# Mutating a minibinder against a VapC family toxin

The binder covers a largely helical surface on a bacterial VapC family toxin, part of a type II toxin-antitoxin system. Leucine, isoleucine and aromatic side chains lie there beside small alanines, a glycine, a histidine and several charged residues.

Target sequence: MSLEFVLDASVTVAWLFQDETASSTDALLDELNQDGRAVVAMHWALEVSNTLLMAERRRRSSAAESAHFLGILGALPIETDQETASNAGTTALALARSHDLTLYDSAYLELAMRRNLPLATLDKDLRAAARKTGVQCLPAKL

Starting minibinder, 79 residues: MDEEELREKAYRFFERLKRLYKYLFKRFDGNLEGLEDFLRRNKDTFSYFIPEDDIDEFIEFILDYLLEYAEEDDDDDDR

All structures are predicted, and every binding outcome is computed from them rather than measured. Mutations are always in the binder.

## Round 1

Phenylalanine goes in place of Leu17, in helix 1. The starting design has no reliable placement on the target, so the leucine's contacts are unknown. The variant is predicted to engage the target far more strongly than the start, and becomes the best design so far.

The new ring lies against target Leu16, Glu65, His68, Phe69 and Ile72. A larger, flat side chain probably fills this mostly hydrophobic patch well enough to anchor the helix.

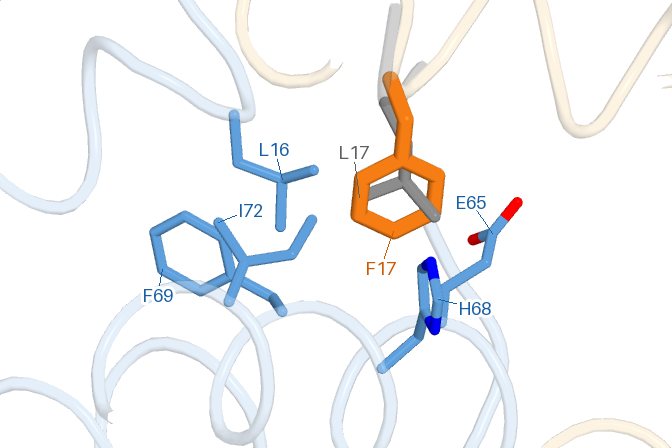
Phenylalanine in place of Leu17, with the old side chain gray, the new one orange, and target Leu16, Glu65, His68, Phe69 and Ile72 blue. The close-ups each come from a single predicted structure, whose polar contacts are dashed; the text goes by what most predictions agree on, which may be fewer bonds.

## Round 2

Histidine goes in place of Arg19, which forms a salt bridge from helix 1 to target Asp26, and valine in place of Phe46, which rests on target His68 from helix 2. Predicted binding trails that of the best design so far, and both are dropped.

His19 hydrogen-bonds to target Gln18 and the Trp15 backbone but loses the salt bridge, while Val46 only grazes target His68. Either loss could be responsible.

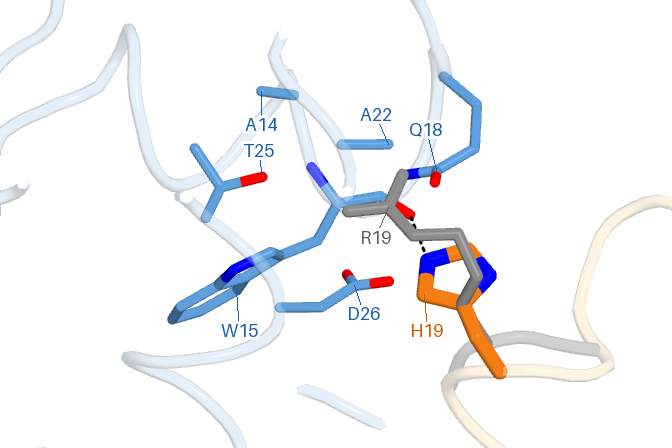
Histidine in place of Arg19, near target Trp15, Gln18 and Asp26.

## Round 3

Phenylalanine goes in place of Tyr48, a helix 2 residue touching target Ala64 and Ala67. With this mutation, engagement will likely be preserved. Tyrosine stays.

The ring still meets target Ala64, suggesting that the hydroxyl adds little.

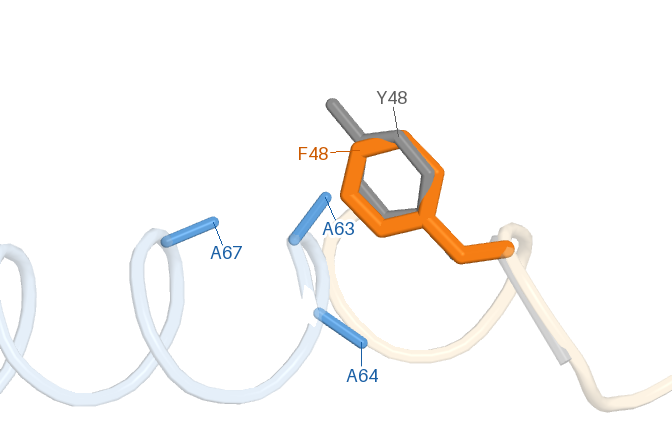
Phenylalanine in place of Tyr48, near target Ala63, Ala64 and Ala67.

## Round 4

Serine goes in place of Thr45, in helix 2 against target Ala67 and His68. Predicted affinity goes up, and the mutation is kept.

Ser45 retains those contacts and adds a hydrogen bond to target His68, while binder Arg27 gains one to the backbone of target Leu32. Losing the methyl group may let the hydroxyl turn toward the histidine.

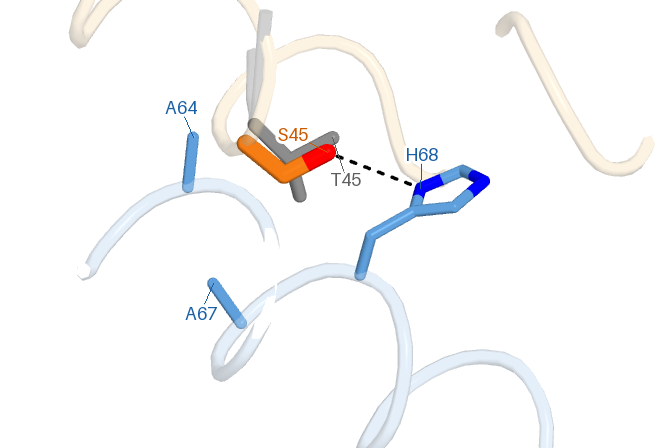
Serine in place of Thr45, near target Ala64, Ala67 and His68.

## Round 5

Isoleucine goes in place of Phe13, whose ring reaches from helix 1 to target Ala64, Glu65 and His68. Bearing this mutation, the binder is expected to bind less strongly, so phenylalanine stays.

Ile13 merely brushes target Glu65, and binder Phe38 loses contact with target Gly71. The shorter, branched side chain apparently cannot span the same surface.

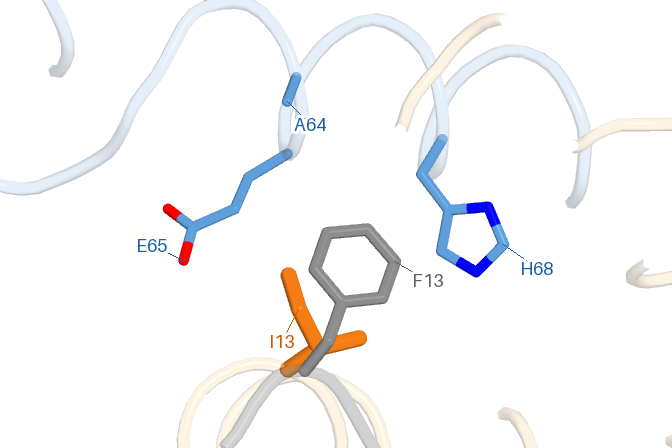
Isoleucine in place of Phe13, near target Ala64, Glu65 and His68.

## Round 6

Glutamate goes in place of Phe13, the same ring over target Ala64, Glu65 and His68, and tyrosine in place of Leu39, which skims target His68 from helix 2. The variant is modelled as engaging far less strongly than the best design so far, and is discarded.

The binder can no longer be placed reliably. A negative charge beside target Glu65 is a plausible cause, though the bulkier tyrosine may contribute.

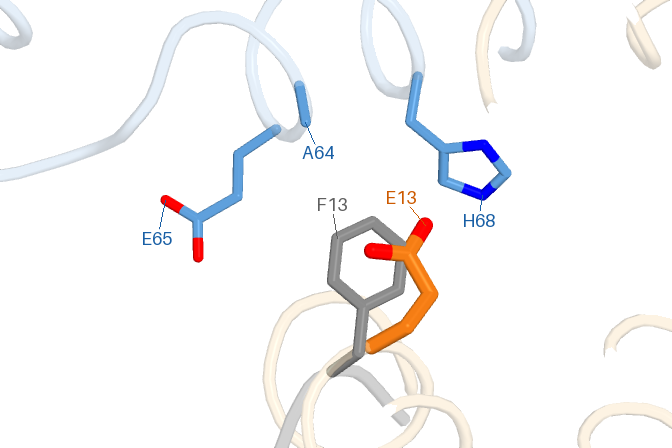
Glutamate in place of Phe13, with target Ala64, Glu65 and His68.

## Round 7

Aspartate goes in place of Gly30, a loop residue with no lasting target contact. Computed binding resembles that of the best design so far, and glycine stays.

The aspartate also keeps clear of the target, which probably explains the indifference.

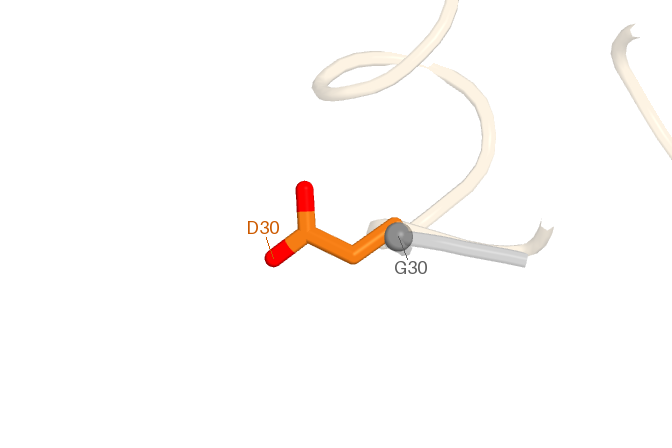
Aspartate in place of Gly30, with no target residue close enough to draw.

## Round 8

Leucine goes in place of both Arg27 and Ser47. The arginine, in helix 1, hydrogen-bonds to the backbone of target Leu32 and touches target Pro77; the serine, in helix 2, has no consistent partner. With this pair, engagement will likely be enhanced, and both are carried forward.

Leu27 rests against target Asn33, while Leu47 stays off the interface. Binder Phe13 loses contact with target Glu65, and binder Arg16 with target Phe17. These contacts do not explain the gain. Leucine's preference for helices might, but neither mutation can be credited alone.

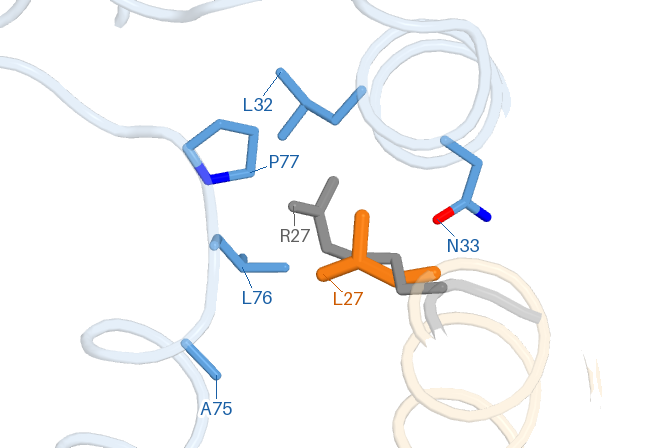
Leucine in place of Arg27, near target Leu32, Asn33 and Pro77.

## Round 9

In helix 1, tyrosine goes in place of Arg16 and valine in place of Leu20. The arginine lies along target Leu16, hydrogen-bonding to its backbone, and forms a salt bridge with target Glu65. Binder Leu20 meets target Phe69 and Ile72. Predicted affinity goes down sharply, and neither mutation is kept.

No dependable arrangement of the complex emerges. Losing the charge pair, shortening the hydrophobic side chain, or both may unseat the helix.

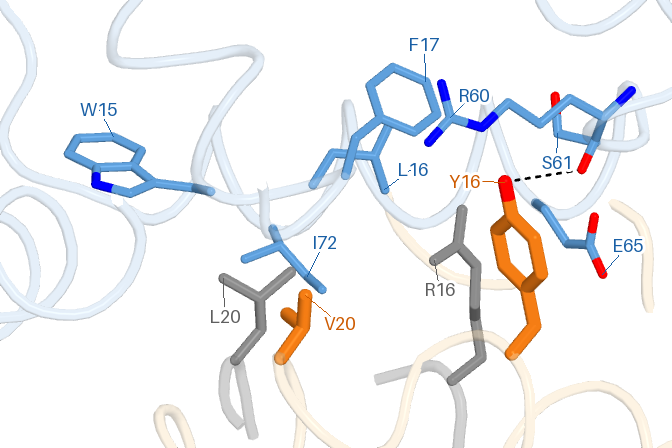
Tyrosine in place of Arg16 and valine in place of Leu20, with target Leu16, Glu65 and Ile72.

## Round 10

Glutamate goes in place of Asp54, in helix 3 and without regular target contact. Bearing this mutation, the binder is predicted to bind far less strongly. Aspartate stays.

Glu54 also lacks a partner, yet the interface shifts. Binder Ser45 loses target Ala67 and His68, hydrogen bond included, while binder Phe13, Arg16 and Tyr48 gain contacts. The loss at Ser45 may matter, but how this conservative change brings it about is unclear.

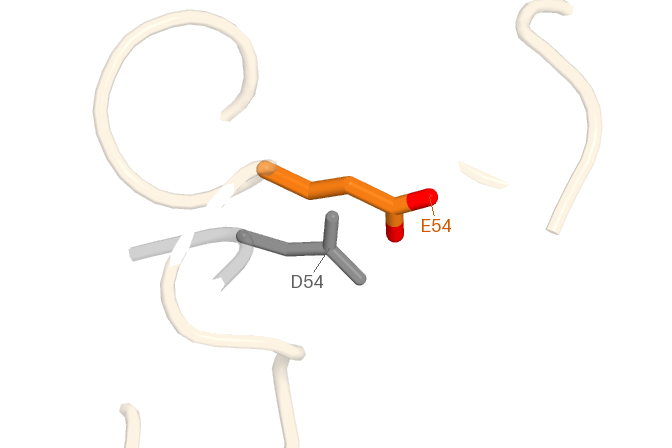
Glutamate in place of Asp54, with no target residue near enough to show.

## Round 11

In helix 2, leucine goes in place of Phe38, which covers target Gly71, Ile72 and Ala75, and methionine in place of Tyr48, now against target Ala63 and Ala64. The variant is predicted to engage less strongly than the best design so far, and is set aside.

Met48 keeps the tyrosine's partners, but Leu38 reaches only target Ala75. Despite gains elsewhere, the reduced coverage may be the cause, although neither mutation is tested alone.

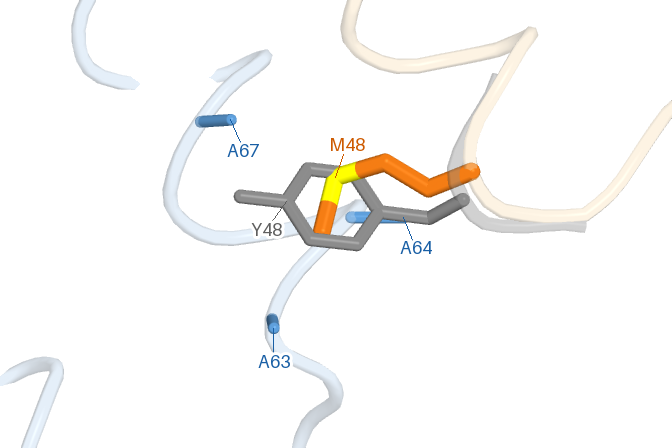
Methionine in place of Tyr48, near target Ala63, Ala64 and Ala67.

## Round 12

Valine goes in place of Tyr23, in helix 1. The tyrosine touches target Asp26, Leu29 and Asp30, and its backbone hydrogen-bonds to target Asn33. Modelled binding resembles that of the best design so far, so tyrosine remains.

Val23 touches only target Leu29, which binder Leu20 now reaches too. The tyrosine's polar contacts seem dispensable, or are offset by this hydrophobic contact.

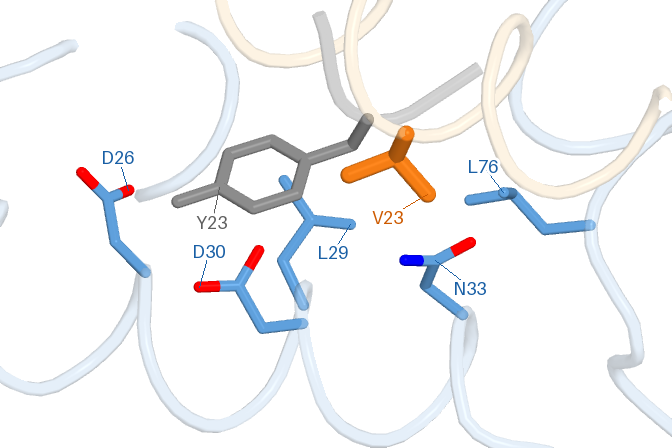
Valine in place of Tyr23, near target Asp26, Leu29, Asp30 and Asn33.

## Round 13

Glycine goes in place of Phe13, now on target Ala64 and His68, and isoleucine in place of Leu27, beside target Asn33. With these mutations, engagement will likely be severely impaired. Both are dropped.

The binder finds no convincing position. Glycine removes the ring and may loosen helix 1, consistent with the earlier losses at position 13, but the isoleucine's share is unknown.

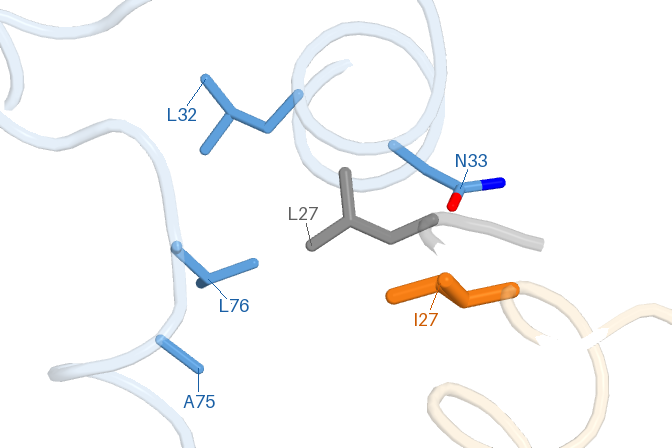
Isoleucine in place of Leu27, with target Leu32, Asn33, Ala75 and Leu76.

## Round 14

Tyrosine goes in place of Leu24, which meets target Ile72 from helix 1. Predicted affinity falls steeply, and leucine stays.

Tyr24 touches target Ile72 and Ala75. Among other shifts, binder Phe38 loses target Ala75, and binder Ser45 loses target Ala67. The larger ring probably crowds helix 2 out of position.

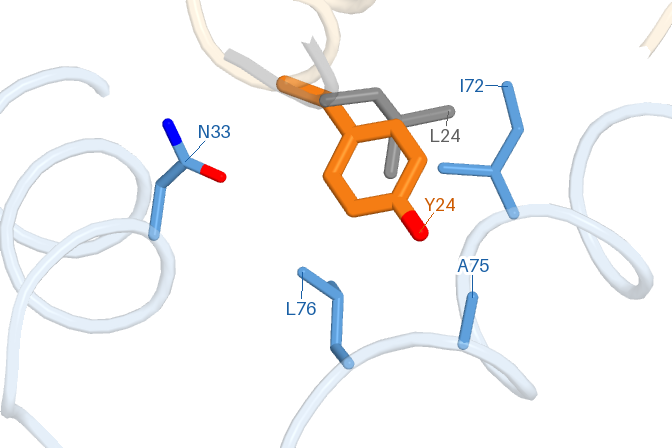
Tyrosine in place of Leu24, near target Ile72, Ala75 and Leu76.

## Round 15

Phenylalanine goes in place of Tyr21, a helix 1 residue that leans on target His68 and hydrogen-bonds to it. Bearing this mutation, the binder is expected to bind far less strongly. Tyrosine is retained.

The variant has no trustworthy placement. Since only the hydroxyl is removed, its hydrogen bond appears important for seating the binder.

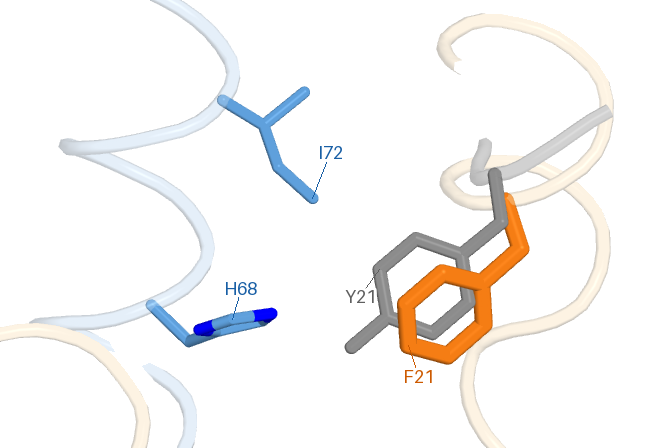
Phenylalanine in place of Tyr21, laid onto the earlier design's pose beside target His68 and Ile72.

## Round 16

Isoleucine goes in place of Leu24, against target Ile72, and serine in place of Phe38, over target Gly71, Ile72 and Ala75. The variant is computed to engage far less strongly than the best design so far, and is discarded.

Ile24 scarcely reaches target Ile72, and Ser38 loses hold of the target. New hydrogen bonds from binder Asn42 to target His68 apparently cannot replace the hydrophobic cover lost across the pair.

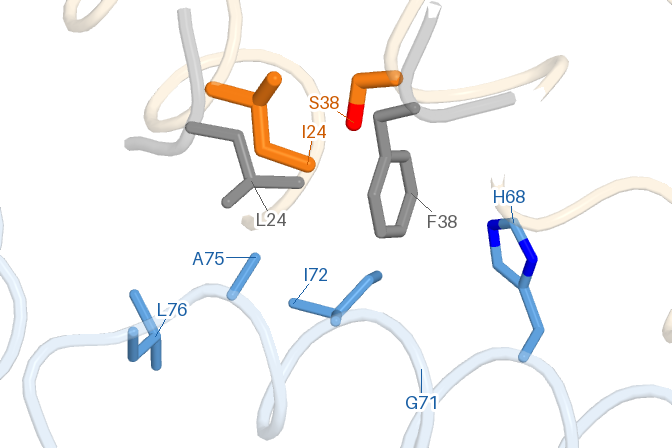
Serine in place of Phe38 and isoleucine in place of Leu24, near target Gly71, Ile72 and Ala75.

## Round 17

Arginine goes in place of Lys43, a helix 2 residue with no persistent target contact. Predicted binding resembles that of the best design so far, and lysine stays.

Arg43 likewise has no partner, though binder Leu27 picks up target Leu76. Keeping the same charge off the interface probably changes little.

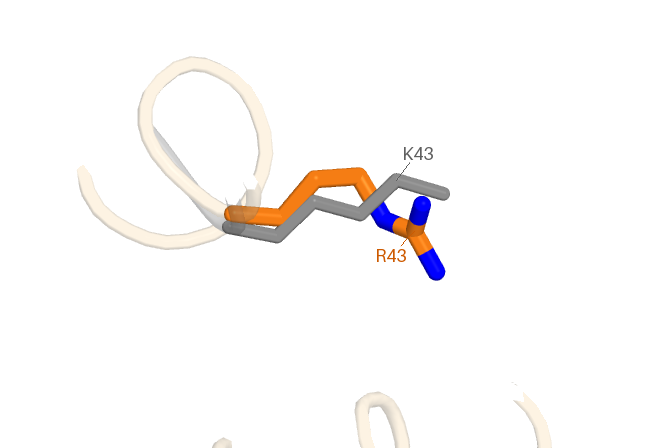
Arginine in place of Lys43, with no target residue within drawing range.

## The resulting design

The best design overall carries phenylalanine in place of Leu17, serine in place of Thr45, and leucine in place of both Arg27 and Ser47. Its interface is confidently modelled, and its predicted binding far surpasses that of the start.

Final sequence: MDEEELREKAYRFFERFKRLYKYLFKLFDGNLEGLEDFLRRNKDSFLYFIPEDDIDEFIEFILDYLLEYAEEDDDDDDR

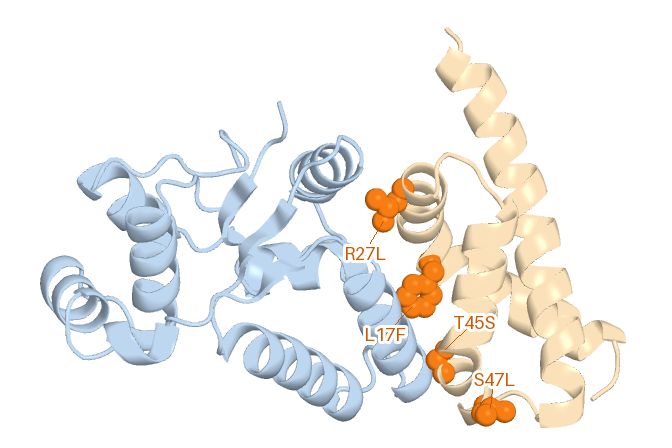
The whole final complex, with the target pale blue, the binder pale orange and the side chains that differ from the start as orange spheres.

## What this target wants

The predictions favor a hydrophobic face, built from helices 1 and 2, over target His68, Phe69 and Ile72. On the binder, they favor phenylalanine at 17 and 13 and leucine at 24. Around target His68 they also favor hydroxyls that can hydrogen-bond, from binder Tyr21 and Ser45.

Paired mutations give less direct support to binder Leu20, Phe38 and Phe46 as hydrophobic cover, to leucines at 27 and 47, and to arginines at 16 and 19 opposite target Glu65 and Asp26. Binder positions 23, 30, 43 and 48 tolerate the single mutations tried.

The predictions argue against shrinking the binder's central aromatic side chains, removing the Tyr21 hydroxyl, putting a bulky ring at 24 and, tentatively, placing an acid near target Glu65. They also favor keeping binder Asp54, where even a conservative change away from the interface is costly.